# Nanobody changes at an interface with NusB

The target is transcription antitermination protein NusB from unclassified Alphaproteobacteria.

Target sequence: MAGTMTQKKKMTGSKISRKSAARLAAVQAVYQMRANGQKAADVIGEYKIHRLGKPVDGYDMVSPDDDLFAGIVSGVEERSDALKEVIDASLSARNDAKTSHRLETLEQLLGSILLCGSFELLAHKEIDAPIVIADYLEVTHSFYEGGEPKLINGVLDRVKTSFRGS

Starting nanobody, with residues numbered sequentially along the chain: QVQLQESGGGLVQAGGSLRLSCAASGRISVVFEMGWYRQAPGKERELVATIDIFGDANYADSVRGRFTIARDNAKNTVYLQMNSLNPEDTAVYYCNARARLPGESVAYDYWGQGTQVTVSS

Every structure here was computed, and every statement about binding rests on a prediction of the interface, with nothing measured.

## The CDR loops against the target's helices

The first trial made F32Y in the nanobody's CDR1, and it was predicted to strengthen binding over the start. The tyrosine packed against the target's V86, S162 and F163, just as the phenylalanine had. It kept the aromatic ring and added a hydroxyl, but the contacts did not show why that helped. F32Y became part of the running best.

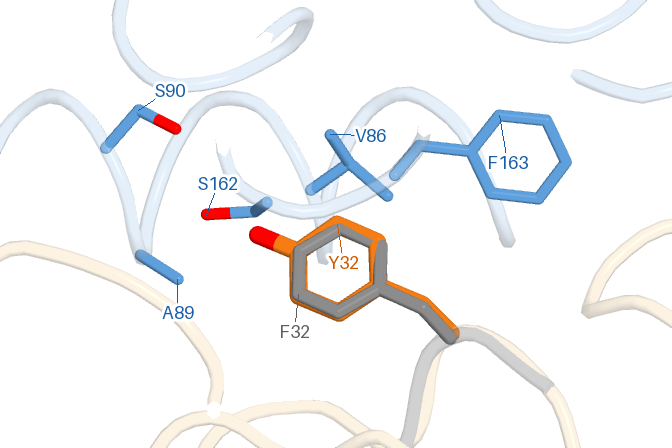
F32Y beside the target's V86, S162 and F163, with the old side chain in gray, the new one in orange and target residues in blue. Here and below, any dashes link polar atoms that lie close in one sampled model; only those that persist from model to model count as bonds in the text.

Trial 2 combined V30R and Y32N in CDR1, F54D in CDR2 and R98V in CDR3. Predicted affinity decreased sharply, and the variant could not be placed reliably on NusB. In the running best, F54 lay against the target's R79, A82, L83, F119, L122 and A123, a largely hydrophobic patch. Putting a charge there while removing the ring at 32 plausibly cost much of the packing, though no single change could be blamed.

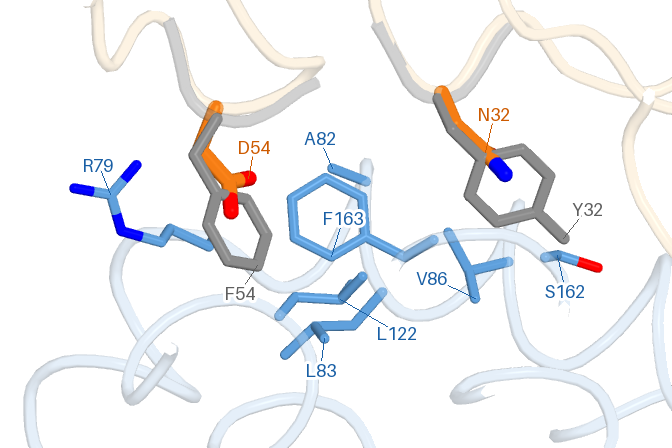
F54D and Y32N laid onto the earlier design's pose, with the target's R79, L83, V86, L122 and F163.

With R100M in CDR3, trial 3 was expected to be a much stronger binder. The arginine had packed on the target's A89 and hydrogen-bonded to S90 and S162, but it also sat near the positively charged R158. Methionine kept the A89 contact, and the binder's Y32 now reached the target's L122. Removing the repulsion while keeping a long, flexible side chain may have outweighed the lost hydrogen bonds. R100M was carried forward.

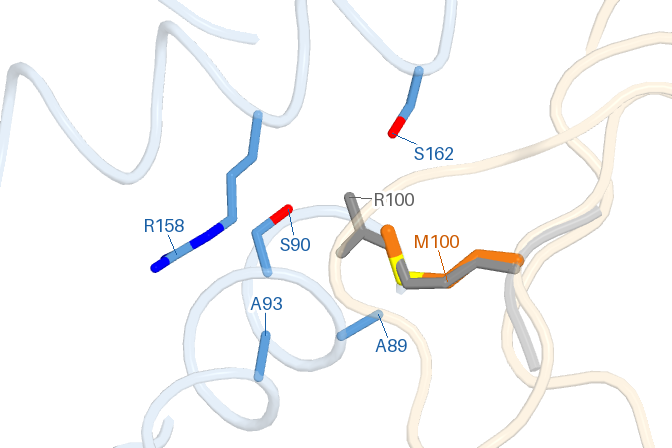
R100M with the target's A89, S90, R158 and S162.

S105R, also in CDR3, left predicted affinity essentially unchanged in trial 4. The serine had only grazed the target's A93 and R158, and the arginine brought a like charge close to R158. At this peripheral position, a flexible side chain may have had room to ease the repulsion. The running best kept its serine.

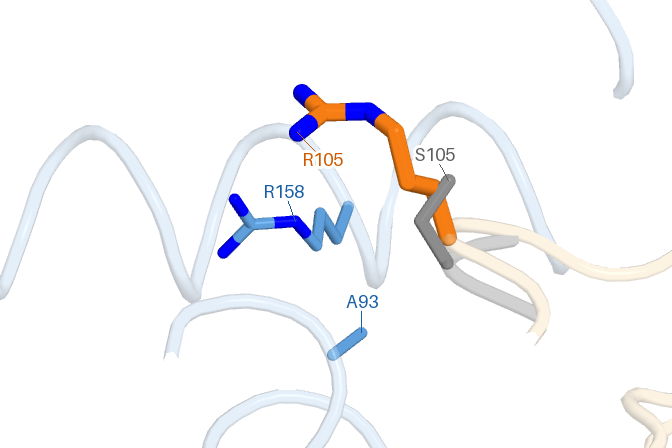
S105R with the target's A93 and R158.

Trial 5 made S29A in CDR1, F54W, R98P and S105N, and the modelled interface deteriorated greatly. No dependable binding pose emerged. Both serines had been marginal contacts, whereas R98 had packed on the target's S162 and hydrogen-bonded to the backbone of T161 and S162. Proline cannot donate such bonds and constrains the loop, while tryptophan may have crowded the patch around 54. Either could have contributed.

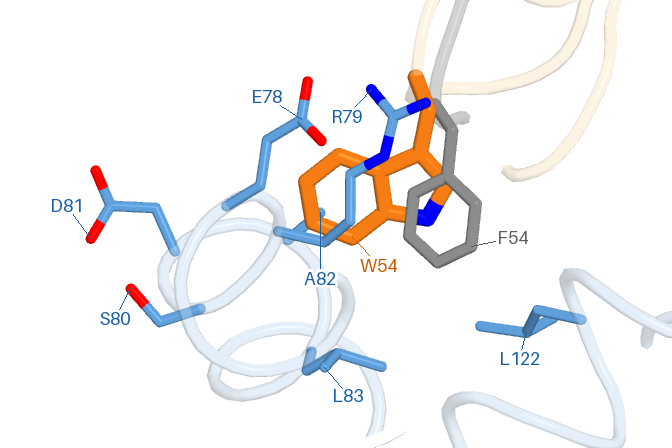
F54W laid onto the earlier design's pose, near the target's R79, A82, L83 and L122.

Next, S29F, Y32L, M100L and V106A together were predicted to weaken binding severely. This sixth trial also left the binder's placement uncertain. Y32 had packed on the target's V86, L122, S162 and F163, M100 on A89, and V106 on R158 and T161. Reshaping all these side chains may have spoiled the fit, even though every replacement was hydrophobic.

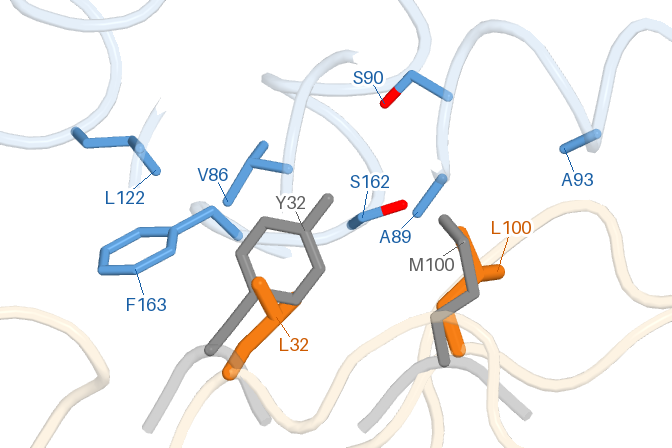
Y32L and M100L with the target's V86, A89, L122, S162 and F163.

## Around the target's K125 and C-terminal end

Trial 7 changed only D52T in CDR2, and predicted affinity fell steeply. The aspartate had formed a salt bridge with the target's K125 and packed on F163. Threonine retained the packing but had no charge to pair with the lysine. The binder's V30 and I53 picked up the target's A89 and V86, respectively, while Y32 lost L122. The salt bridge was apparently worth more than the extra packing.

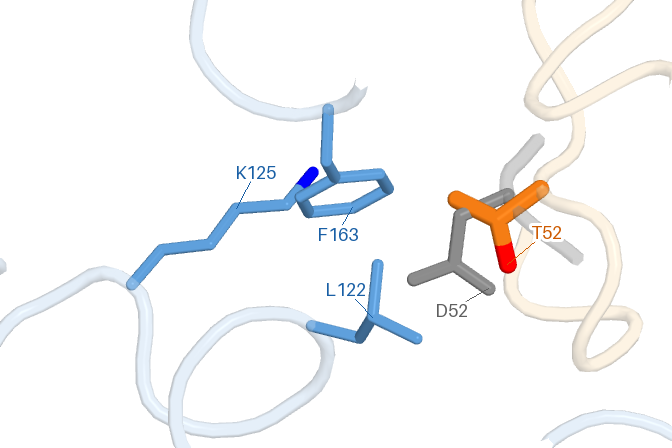
D52T with the target's L122, K125 and F163.

R98Y made trial 8 a far weaker binder in the prediction. Tyrosine kept a hydrogen bond to the target's S162 backbone, but lost the arginine's bond to T161 and its packing on S162. Although Y32 gained a hydrogen bond to S162, the binder's D52 lost contact with F163, F54 lost F119, and A107 lost its backbone bond to S162. Arginine's reach and multiple donors probably suited the exposed carbonyls at this helix end better than a rigid ring did.

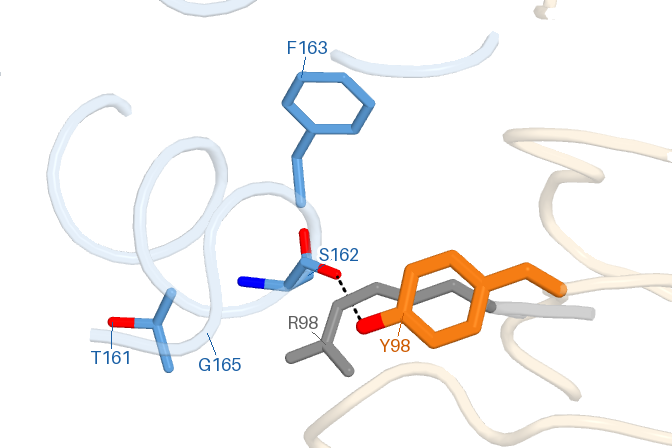
R98Y with the target's T161, S162, F163 and G165.

## Positions 32 and 54 and the CDR3 edge

In trial 9, S29A, V30I, F54L and E104T were applied together, and the modelled interface deteriorated substantially. I30 extended the valine's contact with the target's V86 to E85 and A89. L54 still touched R79, L83, L122 and A123, but lost A82, F119 and the backbone hydrogen bond to R79. A29 made no steady contact, and T104 stayed marginal. Elsewhere, I53 shifted from A82 to V86, Y32 lost L122 and M100 lost A89. The loss of packing was widespread and could not be assigned to one change.

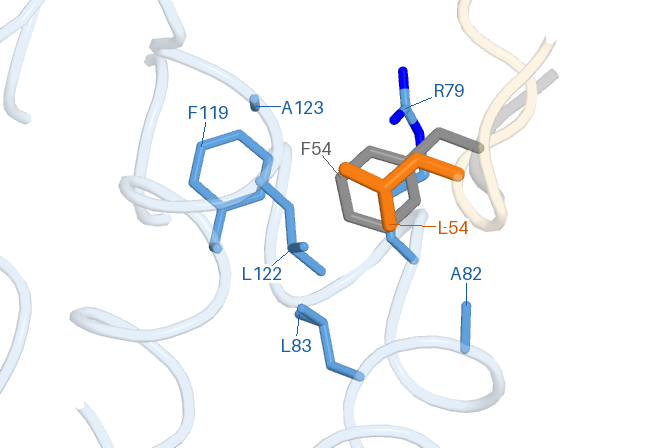
F54L with the target's R79, A82, L83, F119, L122 and A123.

Y32L alone, in trial 10, was predicted to weaken binding greatly. Leucine still met the target's V86, S162 and F163 but no longer reached L122, and the binder's V30 moved from V86 to A89. A broad, flat ring probably filled this space better than a branched aliphatic group. Losing L122 was unlikely to be the whole explanation, since the original phenylalanine had also lacked that contact.

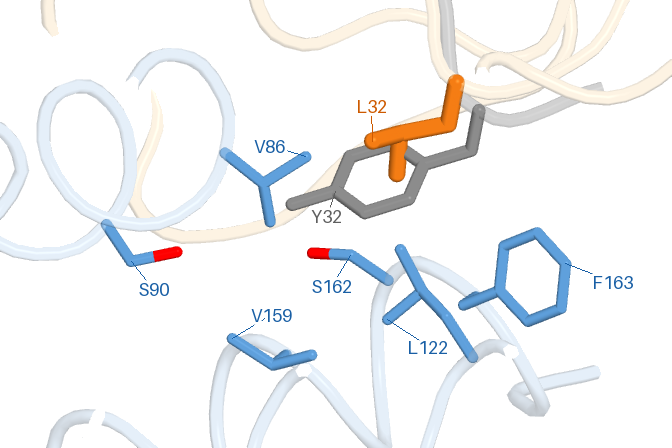
Y32L with the target's V86, L122, S162 and F163.

Trial 11 combined F54L with the CDR3 changes S105R, A107G and Y108S, and predicted affinity increased. L54 packed on the target's R79, F119, L122 and A123, giving up A82, L83 and the backbone bond to R79. R105 made a backbone hydrogen bond with R158 despite their like charges. G107 kept the backbone bond to S162 without alanine's packing, and position 108 had no steady contact before or after.

Elsewhere, the binder's V30 gained A89, I53 gained V86 and M100 gained R158, while Y32 lost L122. The loops may have settled into a better joint fit, but no one change earned the credit: S105R alone had been neutral, and F54L had also been part of trial 9. All four changes entered the running best.

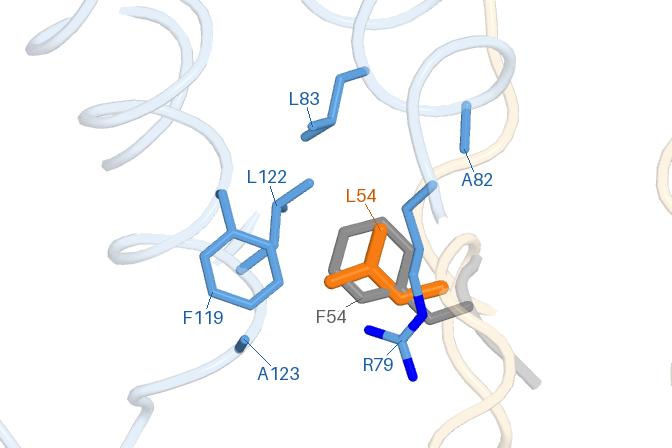
F54L with the target's R79, F119, L122 and A123.

With L54V, trial 12 was expected to bind much more weakly than this new running best. Valine kept the target's R79 and L122 and restored the backbone bond to R79, but lost F119 and A123. The binder's D56 also lost its salt bridge with R79. The shorter side chain probably underfilled the patch and disturbed the neighboring charge pair.

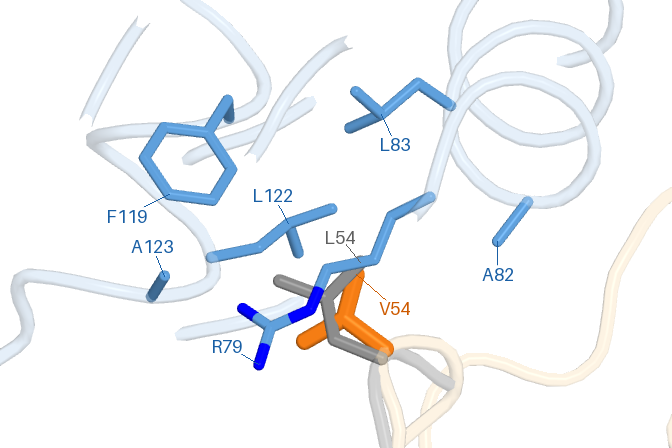
L54V with the target's R79, F119, L122 and A123.

Trial 13 reversed a CDR3 charge with E104R, and the modelled interface was about as good as before. Glutamate and arginine both merely brushed the target's A93, so neither charge appeared to have a partner. The change was not kept.

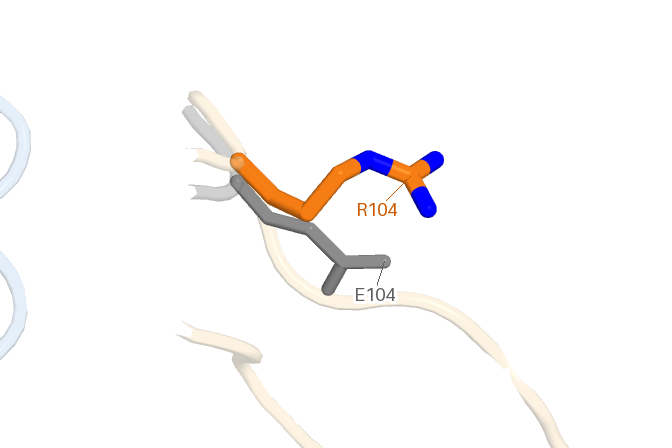
E104R, with no target residue close enough to be drawn.

## CDR2 and its neighbors

L54R brought a large decrease in predicted affinity in trial 14. The leucine's packing on the target's R79, F119, L122 and A123 gave way to a model with no reliable pose. A positive charge probably suited neither the hydrophobic surface nor the adjacent R79.

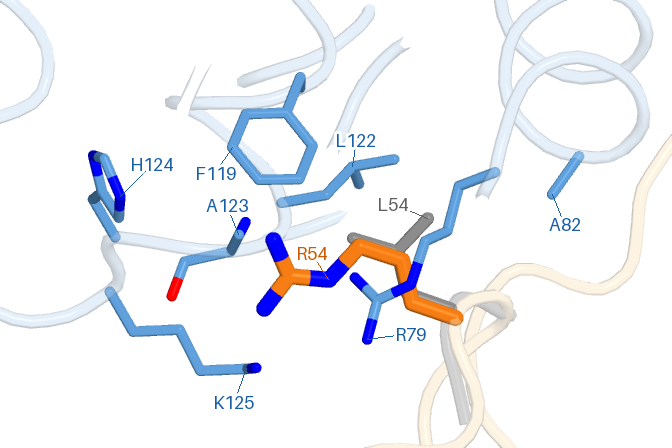
L54R laid onto the earlier design's pose, with the target's R79, F119, L122, A123 and K125.

Trial 15 made E33L in CDR1 along with I53E, L54I and E104I, and it was predicted to weaken binding drastically. The binder's position was again unresolved. E33 had scarcely touched the target's F163, and E104 was peripheral, but I53 had packed on A82 and V86. Glutamate would be a poor match for those nonpolar residues, and isoleucine at 54 branches near the backbone, as valine does. These suspects were not tested separately.

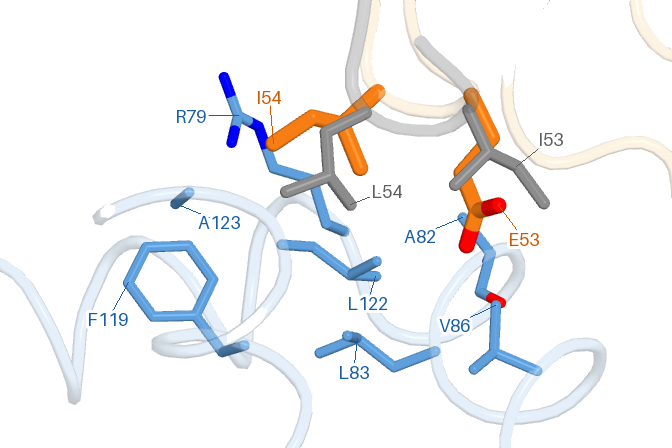
L54I and I53E laid onto the earlier design's pose, with the target's A82, V86, F119 and L122.

For E33T, D52Y, I53T and V106I in trial 16, the modelled interface deteriorated heavily, and no trustworthy complex was obtained. D52Y removed the charge that had paired with the target's K125, and I53T put a smaller, more polar group where isoleucine had met A82 and V86. Both were plausible costs. The effects of altering V106, which had packed on T161, and the marginal E33 remained unknown.

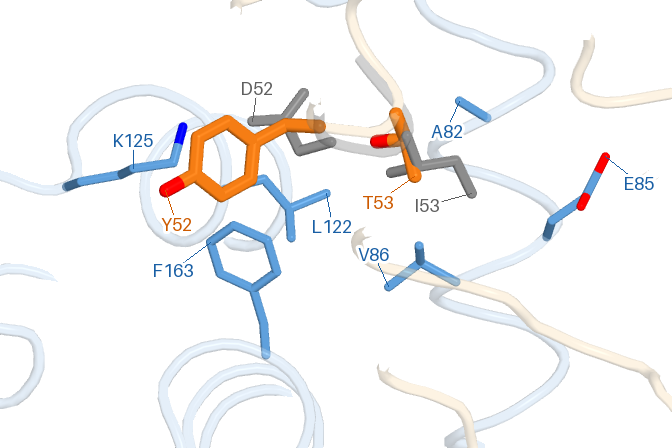
I53T and D52Y laid onto the earlier design's pose, with the target's A82, V86, K125 and F163.

In trial 17, D52V on its own was expected to give a far weaker binder. The model could not settle on a pose. Valine might offer packing to the target's F163, but it cannot replace aspartate's salt bridge with K125. Together with D52T, this pointed to the negative charge as the important feature.

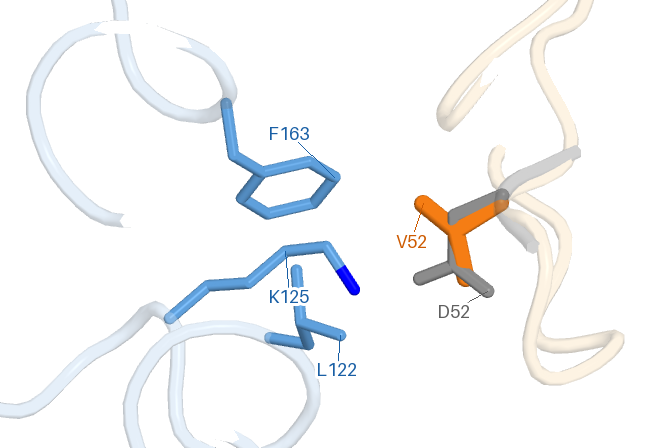
D52V laid onto the earlier design's pose, with the target's L122, K125 and F163.

## The whole interface

The overall best design came from trial 11 and carried F32Y, F54L, R100M, S105R, A107G and Y108S. Its interface was modelled with confidence, and it was predicted to bind far more strongly than the start.

Final nanobody: QVQLQESGGGLVQAGGSLRLSCAASGRISVVYEMGWYRQAPGKERELVATIDILGDANYADSVRGRFTIARDNAKNTVYLQMNSLNPEDTAVYYCNARAMLPGERVGSDYWGQGTQVTVSS

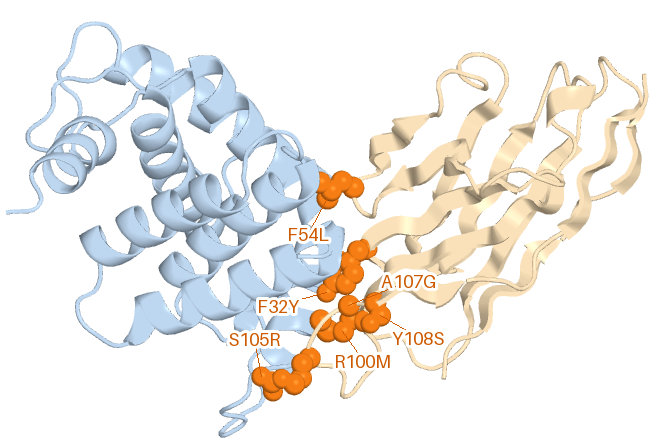
The final complex, with the target in pale blue, the binder in pale orange and the side chains that differ from the start as orange spheres.

The predictions favored a hydrophobic CDR2 with acidic residues on either side. Binder position 54 suited phenylalanine or, alongside the CDR3 changes, leucine against the target's R79, F119, L122 and A123, while I53 covered A82 and V86. D52 paired with the target's K125 and D56 with R79, although D56 itself was never varied.

At binder position 32, the predictions favored an aromatic ring, preferably tyrosine, against the target's V86, S162 and F163, with V30 packing on the nearby helix. In CDR3, they favored arginine at 98 by the target's S162 and F163, and uncharged methionine at 100 against A89 and R158. V106 on the target's T161 and backbone hydrogen bonds at 105 and 107 completed that edge, where positions 104 and 105 each tolerated arginine.

The clearest things to avoid, by these predictions, were losing the negative charge at 52, placing valine or arginine at 54, trading the ring at 32 for leucine, putting tyrosine at 98 and keeping arginine at 100.